# Reading an antibody interface on Hfq

Our target is the RNA-binding protein Hfq from an unclassified cyanobacterium, and our binder is an antibody Fv.

Target sequence: MELSPGIPSVRQLQAIIREQRLIELKLVVGEVLKGQLVWQDNLFLNLRSEGQSYMVSRLAIAYIQLL

Starting design: VH: QVQLVQSGAEVKKPGSSVKVSCKASGDTSNPYLTSWVRQAPGQGLEWMGGIFPTYGTANYAPKFQDTVTITADKSTNTVYMEMRSLRSEDTAVYYCASTVYDYDYLVLTTPWGQGTLVTVSS VL: QSALTQPASVSGSPGQSITISCTGTSSNIGEYNFVSWYQQHPGKAPKLMIFDNSERPSGVSNRFSGSKSGNTASLTISGLQVEDEADYYCSSLDFSQNTRVFGGGTKLTVL

The predicted pose of the binder on its target:
């Protein structure tokens, strides 16, 4: 399953990964994760936070804040 | 439209150190990654390391980890690269370069400084 | 040894097309889409021509195109012009080392 590069969120997440931009993910369950994205696919974002790697479901994210 | 202006050329003796500055101006409202890239005479580009000034954390290529320190002064929008224990093979043009992405307009710009010649000779 | 391998030189005549290759690994090219290409004329700072494998920055001619297959990225220049004579470098993120890397560079001669 391939990402569609025409989708604005995919393009913005690509830029976040390319720039190694620090972000905060607000999860729908209320938890906040801070880190840098390593990769994305249709289902998950891979976030490196405090030396740990997280595969975060796209559906679990309420919003993303660029830091 | 970010512009990068570097400090002037330097002539150094082996064993000394050099600190090159890179001042950003223009629209610096978006955080940006700044890298240092060097080019010895007649040679290719070599990435040395980079810093995200807002965060202050620097990353280095393994070759430069022990001799290079990259720092930022957010109040002056200036990034510094200091290289210690200079050798004649460190003679090169040193560039700073930034990547600036405008998330509202989806536009990438990659300003480069003018380059700083550092000559290391007896 | 550069982390990304490019031919040392390529040549072509005005009006022709040429391709410059850039070969790396799965961790810097194969599994990711962050290849950039830079053009550098003598005495000048490099200029970004392609990013994210195939995207052109504003102001870059569509004669320049990028592509990737496996661990090899390619820059293609169509309709060669004398002004295209320059050094060309590929670059990418290296996710195994959390660093950026450059290829060794390719000198393009337009005859």
């Amino acid at each position: 399953m391939e990402l569609s590069p025409g989708i604005p969120s995919v393009r913005q997440l690509q830029a976040i990964i390319r720039e190694q931009r620090l972000i905060e993910l607000k999860l729908v369950v209320g938890e906040v994760l801070k880190g840098q994205l390593v990769w994305q696919d249709n289902l998950f974002l891979n976030l490196r936070s405090e030396g740990q790697s997280y595969m975060v479901s796209r559906l679990a994210i309420a919003y993303i804040q660029l830091l | 439209q970010v512009q990068l202006v570097q400090s002037g050329a330097e002539v150094k003796k082996p064993g000394s150190s050099v600190k090159v500055s890179c001042k950003a101006s223009g629209d610096t409202s978006n955080p940006y990654l700044t890298s240092w890239v060097r080019q010895a005479p007649g040679q290719g580009l070599e990435w040395m390391g980079g810093i995200f000034p807002t965060y202050g954390t620097a990353n280095y290529a393994p070759k430069f980890q022990d001799t290079v320190t990259i720092t930022a002064d957010k109040s002056t929008n200036t990034v510094y690269m200091e290289m210690r224990s200079l050798r004649s093979e460190d003679t090169a043009v040193y560039y700073c370069a930034s990547t600036v992405y405008d998330y509202d307009y989806l536009v990438l710009t990659t300003p480069w400084g003018q380059g700083t010649l550092v000559t290391v000779s007896s | 040894q550069s982390a990304l391998t490019q031919p040392a030189s390529v040549s072509g005549s005005p009006g022709q097309s040429i391709t410059i290759s850039c070969t790396g690994t799965s961790s810097n090219i194969g599994e990711y889409n962050f290849v950039s290409w830079y053009q550098q004329h003598p005495g000048k700072a490099p200029k970004l021509m392609i990013f994210d494998n195939s995207e052109r920055p504003s102001g870059v001619s569509n004669r320049f195109s990028g592509s990737k297959s496996g661990n090899t990225a390619s820059l293609t220049i169509s309709g060669l012009q004398v002004e295209d004579e320059a050094d060309y470098y590929c670059s990418s993120l290296d996710f195994s080392q959390n660093t950026r890397v450059f290829g060794g560079g390719t000198k393009l001669t337009v005859l």

Residues are numbered sequentially along each chain, not by an antibody scheme. Binder residues carry VH or VL, and unlabelled ones belong to the target. Every structure and binding change here is computed, and none is measured.

The starting design sits over a target helix and the loop that follows it. On the helix, R18 forms a salt bridge with VL D52 and lies against VL F34, VL F51, VL L93 and VH L108. In the loop, R21 meets VH P31, VH F52 and VH Y55. Each mutant is built on the best design so far, the template, and compared with it.

## The edges of the site

Problem: If the mutant VH Y55D with VL N98Q/R100G were built, would it beat the template?

Solution: Probably not; it is predicted to fall short. In the template, VH Y55 hydrogen-bonds to R21 and the L67 backbone and rests against L22 and L67. VL N98 bonds to Q20, and VL R100 to the R18 backbone. Glycine has no side chain to make that last bond, but the mutant cannot be placed reliably, and no single edit can be blamed.

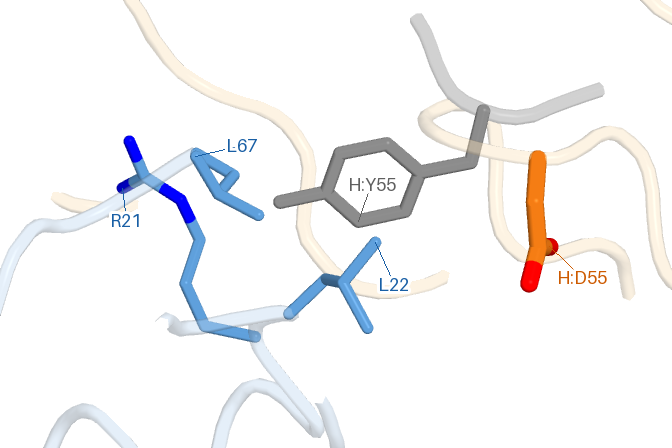
VH Y55D laid onto the template's pose near R21, L22 and L67, with the old side chain gray, the new one orange and target residues blue. Throughout, dashed lines are the polar contacts of just the one model drawn; the discussion ignores those that don't recur across predictions.

Problem: Does VH Y55L/Y101M/Y103D weaken binding?

Solution: Yes, according to the prediction. Besides the VH Y55 contacts, the template has VH Y101 on A15 and VH Y103 against Q12 and L66. These edits remove their rings and hydroxyls together. With no dependable pose for the mutant, we cannot tell which loss matters.

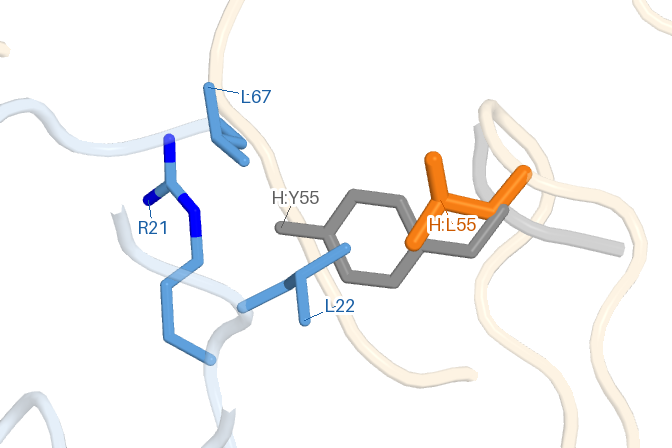
VH Y55L laid onto the template's pose beside R21, L22 and L67.

Problem: Does VH Y55L/Y103L with VL F95Y leave affinity intact?

Solution: No, predicted affinity drops. The leucines stay hydrophobic but cannot hydrogen-bond through their side chains, as VH Y55 does. VL F95, which touches I17 and V38, gains a hydroxyl. How this mutant docks is uncertain, so the result belongs to the whole set.

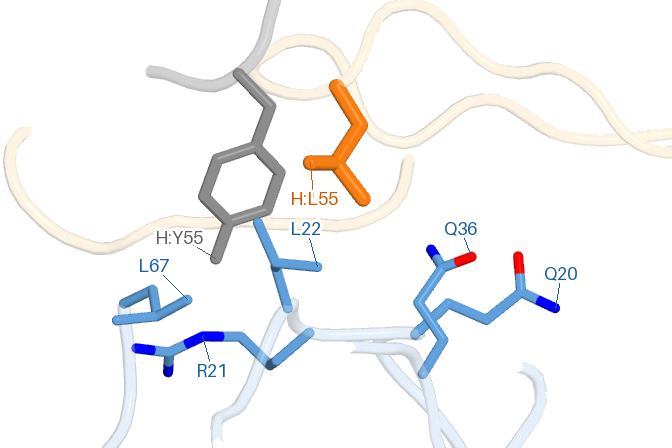
VH Y55L with Q20, R21, L22, Q36 and L67.

Problem: Would VL F95Y alone make the binder worse or better?

Solution: Neither; modelled binding is about the same. The tyrosine keeps V38 but lets go of I17. Elsewhere, VL R100 gains a hydrogen bond to Q20 while VL L93 loses touch with R18, so the changes may cancel. The previous setback therefore probably involves the VH edits. We keep the template.

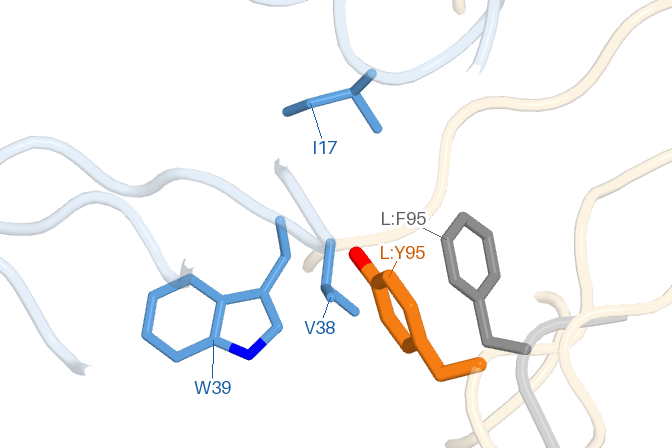
VL F95Y beside I17, V38 and W39.

## Around Q14 and R18

Problem: What would you expect from VL N33Y?

Solution: Expect weaker binding. VL N33 in CDR-L1 hydrogen-bonds to Q14 through its own backbone, which a tyrosine could do too, so that contact does not explain the result. Perhaps asparagine helps shape the loop, but the mutant gives no trustworthy pose in which to check.

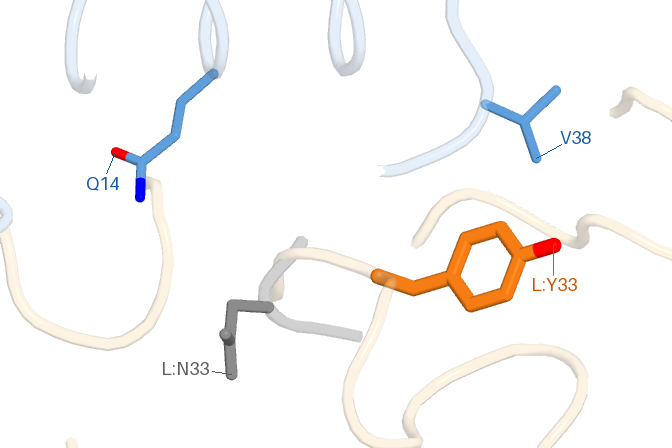
VL N33Y near Q14 and V38.

Problem: Would a mutant carrying VH P31R/L108I and VL R100N outdo the template?

Solution: Probably not; it is computed to bind less well. VH P31 touches R21, so an arginine there could bring like charges together. VH L108 lies against R18, and isoleucine changes that surface's shape. Asparagine may be too short to reach the R18 backbone as VL R100 does. The mutant's placement is unresolved, and any of these could contribute.

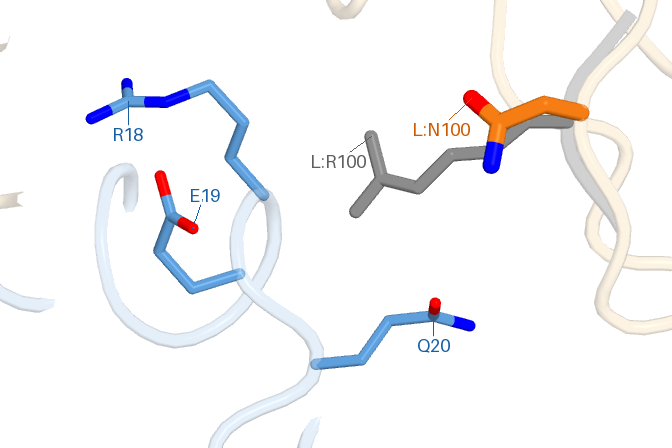
VL R100N laid onto the template's pose beside R18, E19 and Q20.

Problem: Does VL D52L weaken binding?

Solution: Yes, the prediction says it does. VL D52 in CDR-L2 touches Q14 and pairs its negative charge with R18. Leucine is similar in size but cannot make a salt bridge. No convincing pose emerges, and since the edit stands alone, the lost charge pairing is a likely cause.

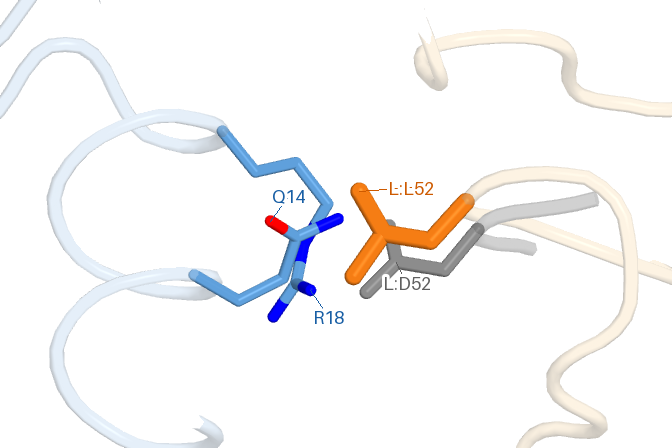
VL D52L laid onto the template's pose next to Q14 and R18.

Problem: Does affinity survive VH Y101R with VL Y32W/E55Y?

Solution: Not fully; predicted affinity falls. VH Y101, which covers A15, becomes a cation near a helix already bearing R11 and R18. VL Y32, against W39, becomes bulkier, and VL E55, which only grazes R11, loses its charge. Repulsion or crowding is plausible, but the docking is too uncertain to say.

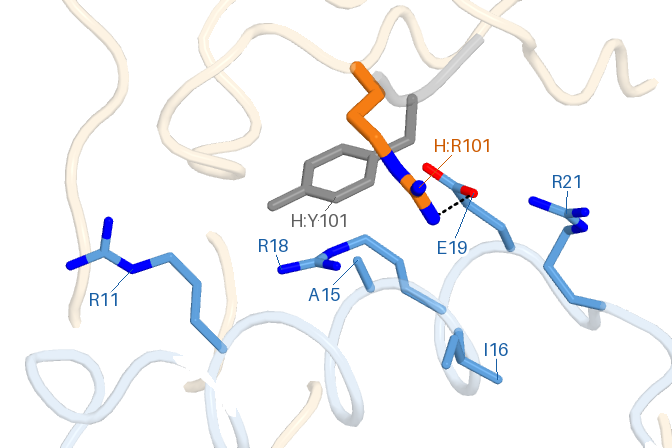
VH Y101R with R11, A15, I16, R18, E19 and R21.

Problem: Would VL N33G/D52Y/N98D make the binder worse or better?

Solution: Worse, as modelled. Glycine may loosen the loop that bonds to Q14, tyrosine cannot form the R18 salt bridge, and aspartate alters the partner of Q20. This mutant also lacks a reliable pose. Its result agrees with the single edits at VL 33 and VL 52, without isolating a cause.

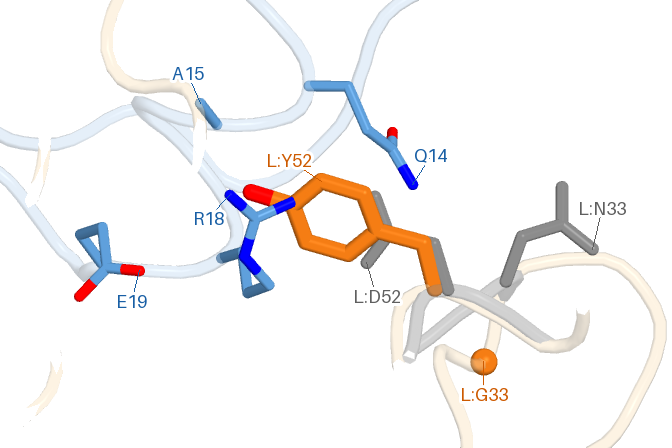
VL D52Y and VL N33G laid onto the template's pose near Q14, A15, R18 and E19.

## CDR-H3 and the target helix

Problem: What would you expect from VH P31I/Y103E with VL Y32V?

Solution: Expect much stronger binding. The old residues touch the target: VH P31 at R21, VH Y103 at Q12 and L66, and VL Y32 at W39. None of their replacements keeps a steady contact. Instead, VH Y105 now settles against R11 and A15, and VL F95 reaches Q20.

The gain thus seems indirect, perhaps because the loops can seat differently. No edit is tested alone, so the credit is shared. All three carry forward into the new template.

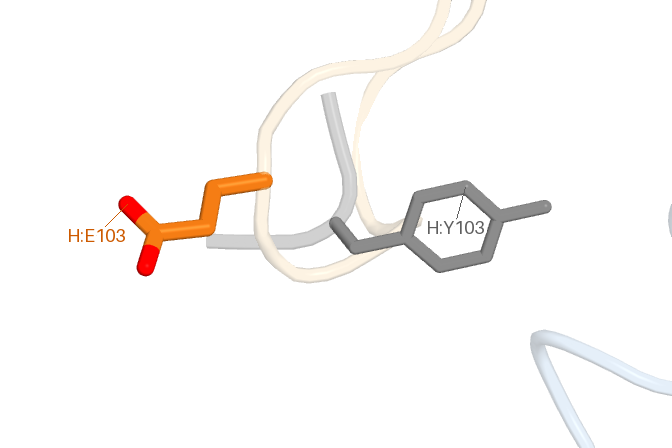
VH Y103E, with the old binder laid onto the new pose and no target residue close enough to draw.

Problem: If VH Y105W were built on this template, would it bind better?

Solution: Probably not; it is predicted to fall short. Tryptophan lies against R11, Q12 and A15, just as the tyrosine does. Farther away, VH Y32 gains a hydrogen bond to R21, and VL F95 loses its backbone bond to R48. The larger ring may shift the binder, though the local contacts do not explain the drop.

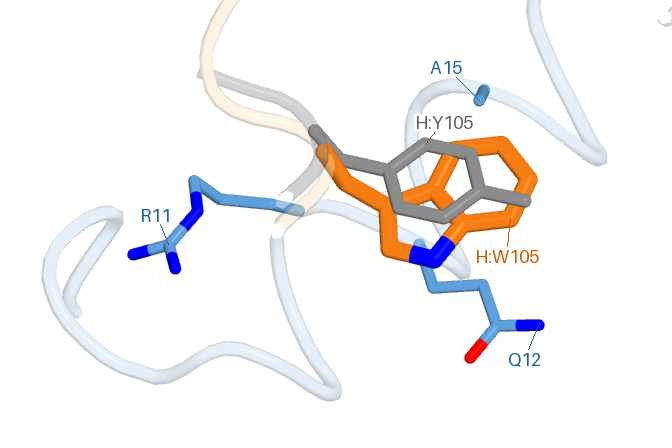
VH Y105W against R11, Q12 and A15.

Problem: Does VH Y101L weaken binding?

Solution: Yes, computed binding weakens. In this template, VH Y101 covers A15 and E19 and hydrogen-bonds to R18 and E19. Leucine, shorter and without a hydroxyl, only brushes A15 and R18. VH T99 also loses E19 and VH Y55 loses L66, while VH T57 picks up L22. The site appears to need tyrosine's reach and polar tip.

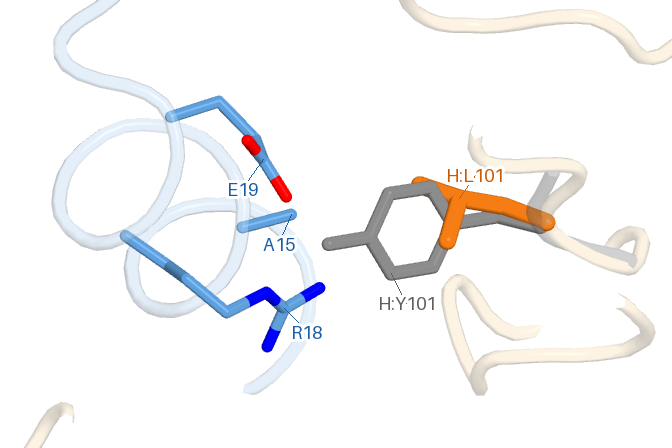
VH Y101L beside A15, R18 and E19.

## From the helix to the neighboring loops

Problem: Does VL F34D leave affinity intact?

Solution: No, predicted affinity drops sharply. VL F34 spreads its ring over Q14, I17 and R18. Aspartate might seem a good partner for R18, but it removes the hydrophobic cover from I17 and puts a charge there. That probably explains the loss, though the mutant has no credible pose to inspect.

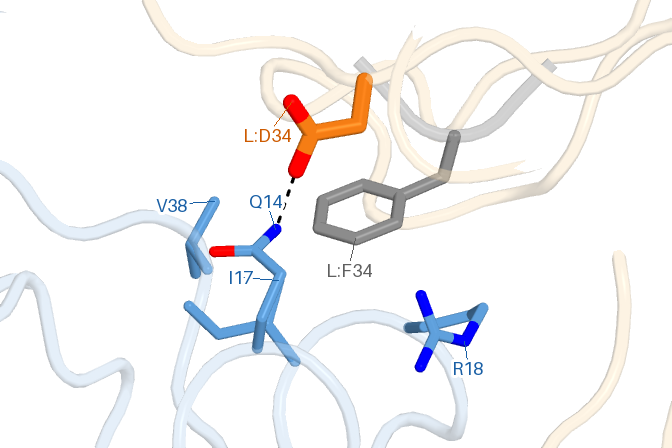
VL F34D with Q14, I17, R18 and V38.

Problem: Would VL F34W make the binder worse or better?

Solution: Worse, by prediction. Tryptophan keeps I17 and R18 and reaches Q20 and V38, but gives up Q14. VL N98 also gains a hydrogen bond to Q36. Wider contact need not mean better fit: taken with the aspartate result, this suggests that the spot suits a hydrophobic ring of phenylalanine's size.

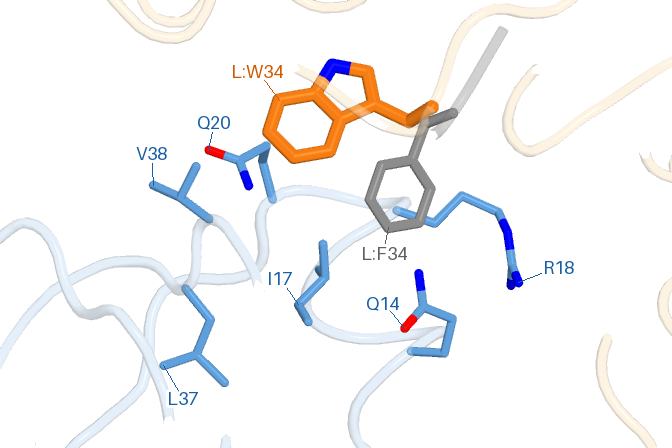
VL F34W among Q14, I17, R18, Q20, L37 and V38.

Problem: What would you expect from VH Y55T?

Solution: Expect stronger binding. In this template, VH Y55 in CDR-H2 leans on R21, L66 and L67 without hydrogen-bonding to them. Threonine keeps only L67 but bonds to its backbone, and neighboring VH T54 gains a bond to R21. A small hydroxyl-bearing side chain may let the loop sit closer. The earlier aspartate and leucine came with other edits on the starting design, so they are no direct comparison. This mutant becomes the template.

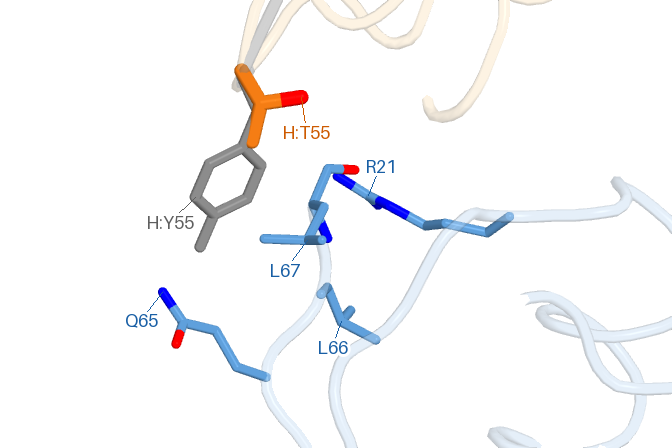
VH Y55T near R21, Q65, L66 and L67.

Problem: Would VL L93T beat the template?

Solution: Probably not; its modelled binding is weaker. Both leucine and threonine touch Q20 from CDR-L3, so the contacts offer no clear reason. The smaller, more polar side chain may fill the space less well.

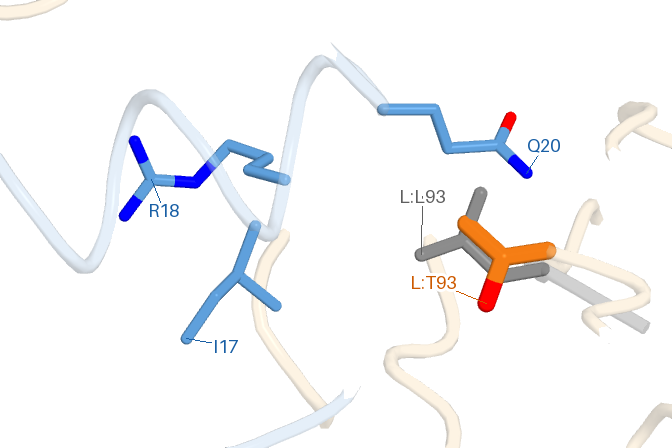
VL L93T beside I17, R18 and Q20.

## What Hfq asks of a binder

The best design carries VH P31I/Y55T/Y103E and VL Y32V. It is predicted to bind far better than the start, and its interface is modelled with confidence.

Final design: VH: QVQLVQSGAEVKKPGSSVKVSCKASGDTSNIYLTSWVRQAPGQGLEWMGGIFPTTGTANYAPKFQDTVTITADKSTNTVYMEMRSLRSEDTAVYYCASTVYDEDYLVLTTPWGQGTLVTVSS VL: QSALTQPASVSGSPGQSITISCTGTSSNIGEVNFVSWYQQHPGKAPKLMIFDNSERPSGVSNRFSGSKSGNTASLTISGLQVEDEADYYCSSLDFSQNTRVFGGGTKLTVL

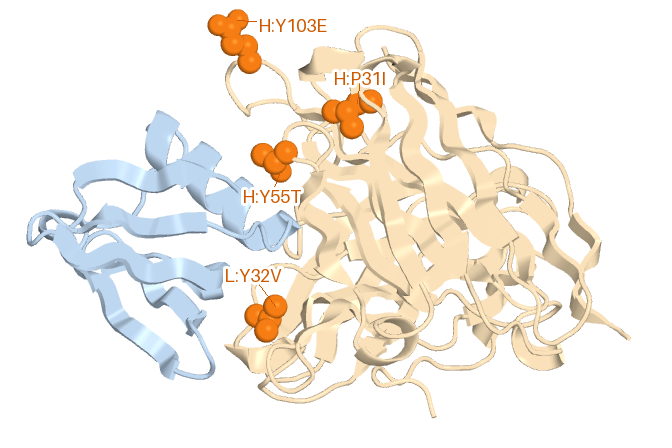
The final complex, with the target pale blue, the binder pale orange and side chains that differ from the start as orange spheres.

The predictions favor a binder centered on R18 and E19. For R18, keep the acidic VL D52 and the ring of VL F34, which also covers Q14 and I17. VH Y101 should stay a tyrosine, bonding to both R18 and E19. VL R100 bonds to the R18 backbone and forms a salt bridge with E19, although it is never edited alone.

Around that center, they favor tyrosine at VH 105 along R11, Q12 and A15, leucine at VL 93 by Q20, and a small hydrogen-bonding threonine at VH 55 by L67. VL 95 accepts either phenylalanine or tyrosine in the starting design. VH I31, VH E103 and VL V32 are favored as a set, despite making no steady target contact.

The predictions argue against removing the charge at VL 52, adding one at VL 34, putting tyrosine at VL 33, or enlarging VL F34 or VH Y105 to tryptophan. On this surface, they appear to reward close fit and well-placed polar groups more than bulk.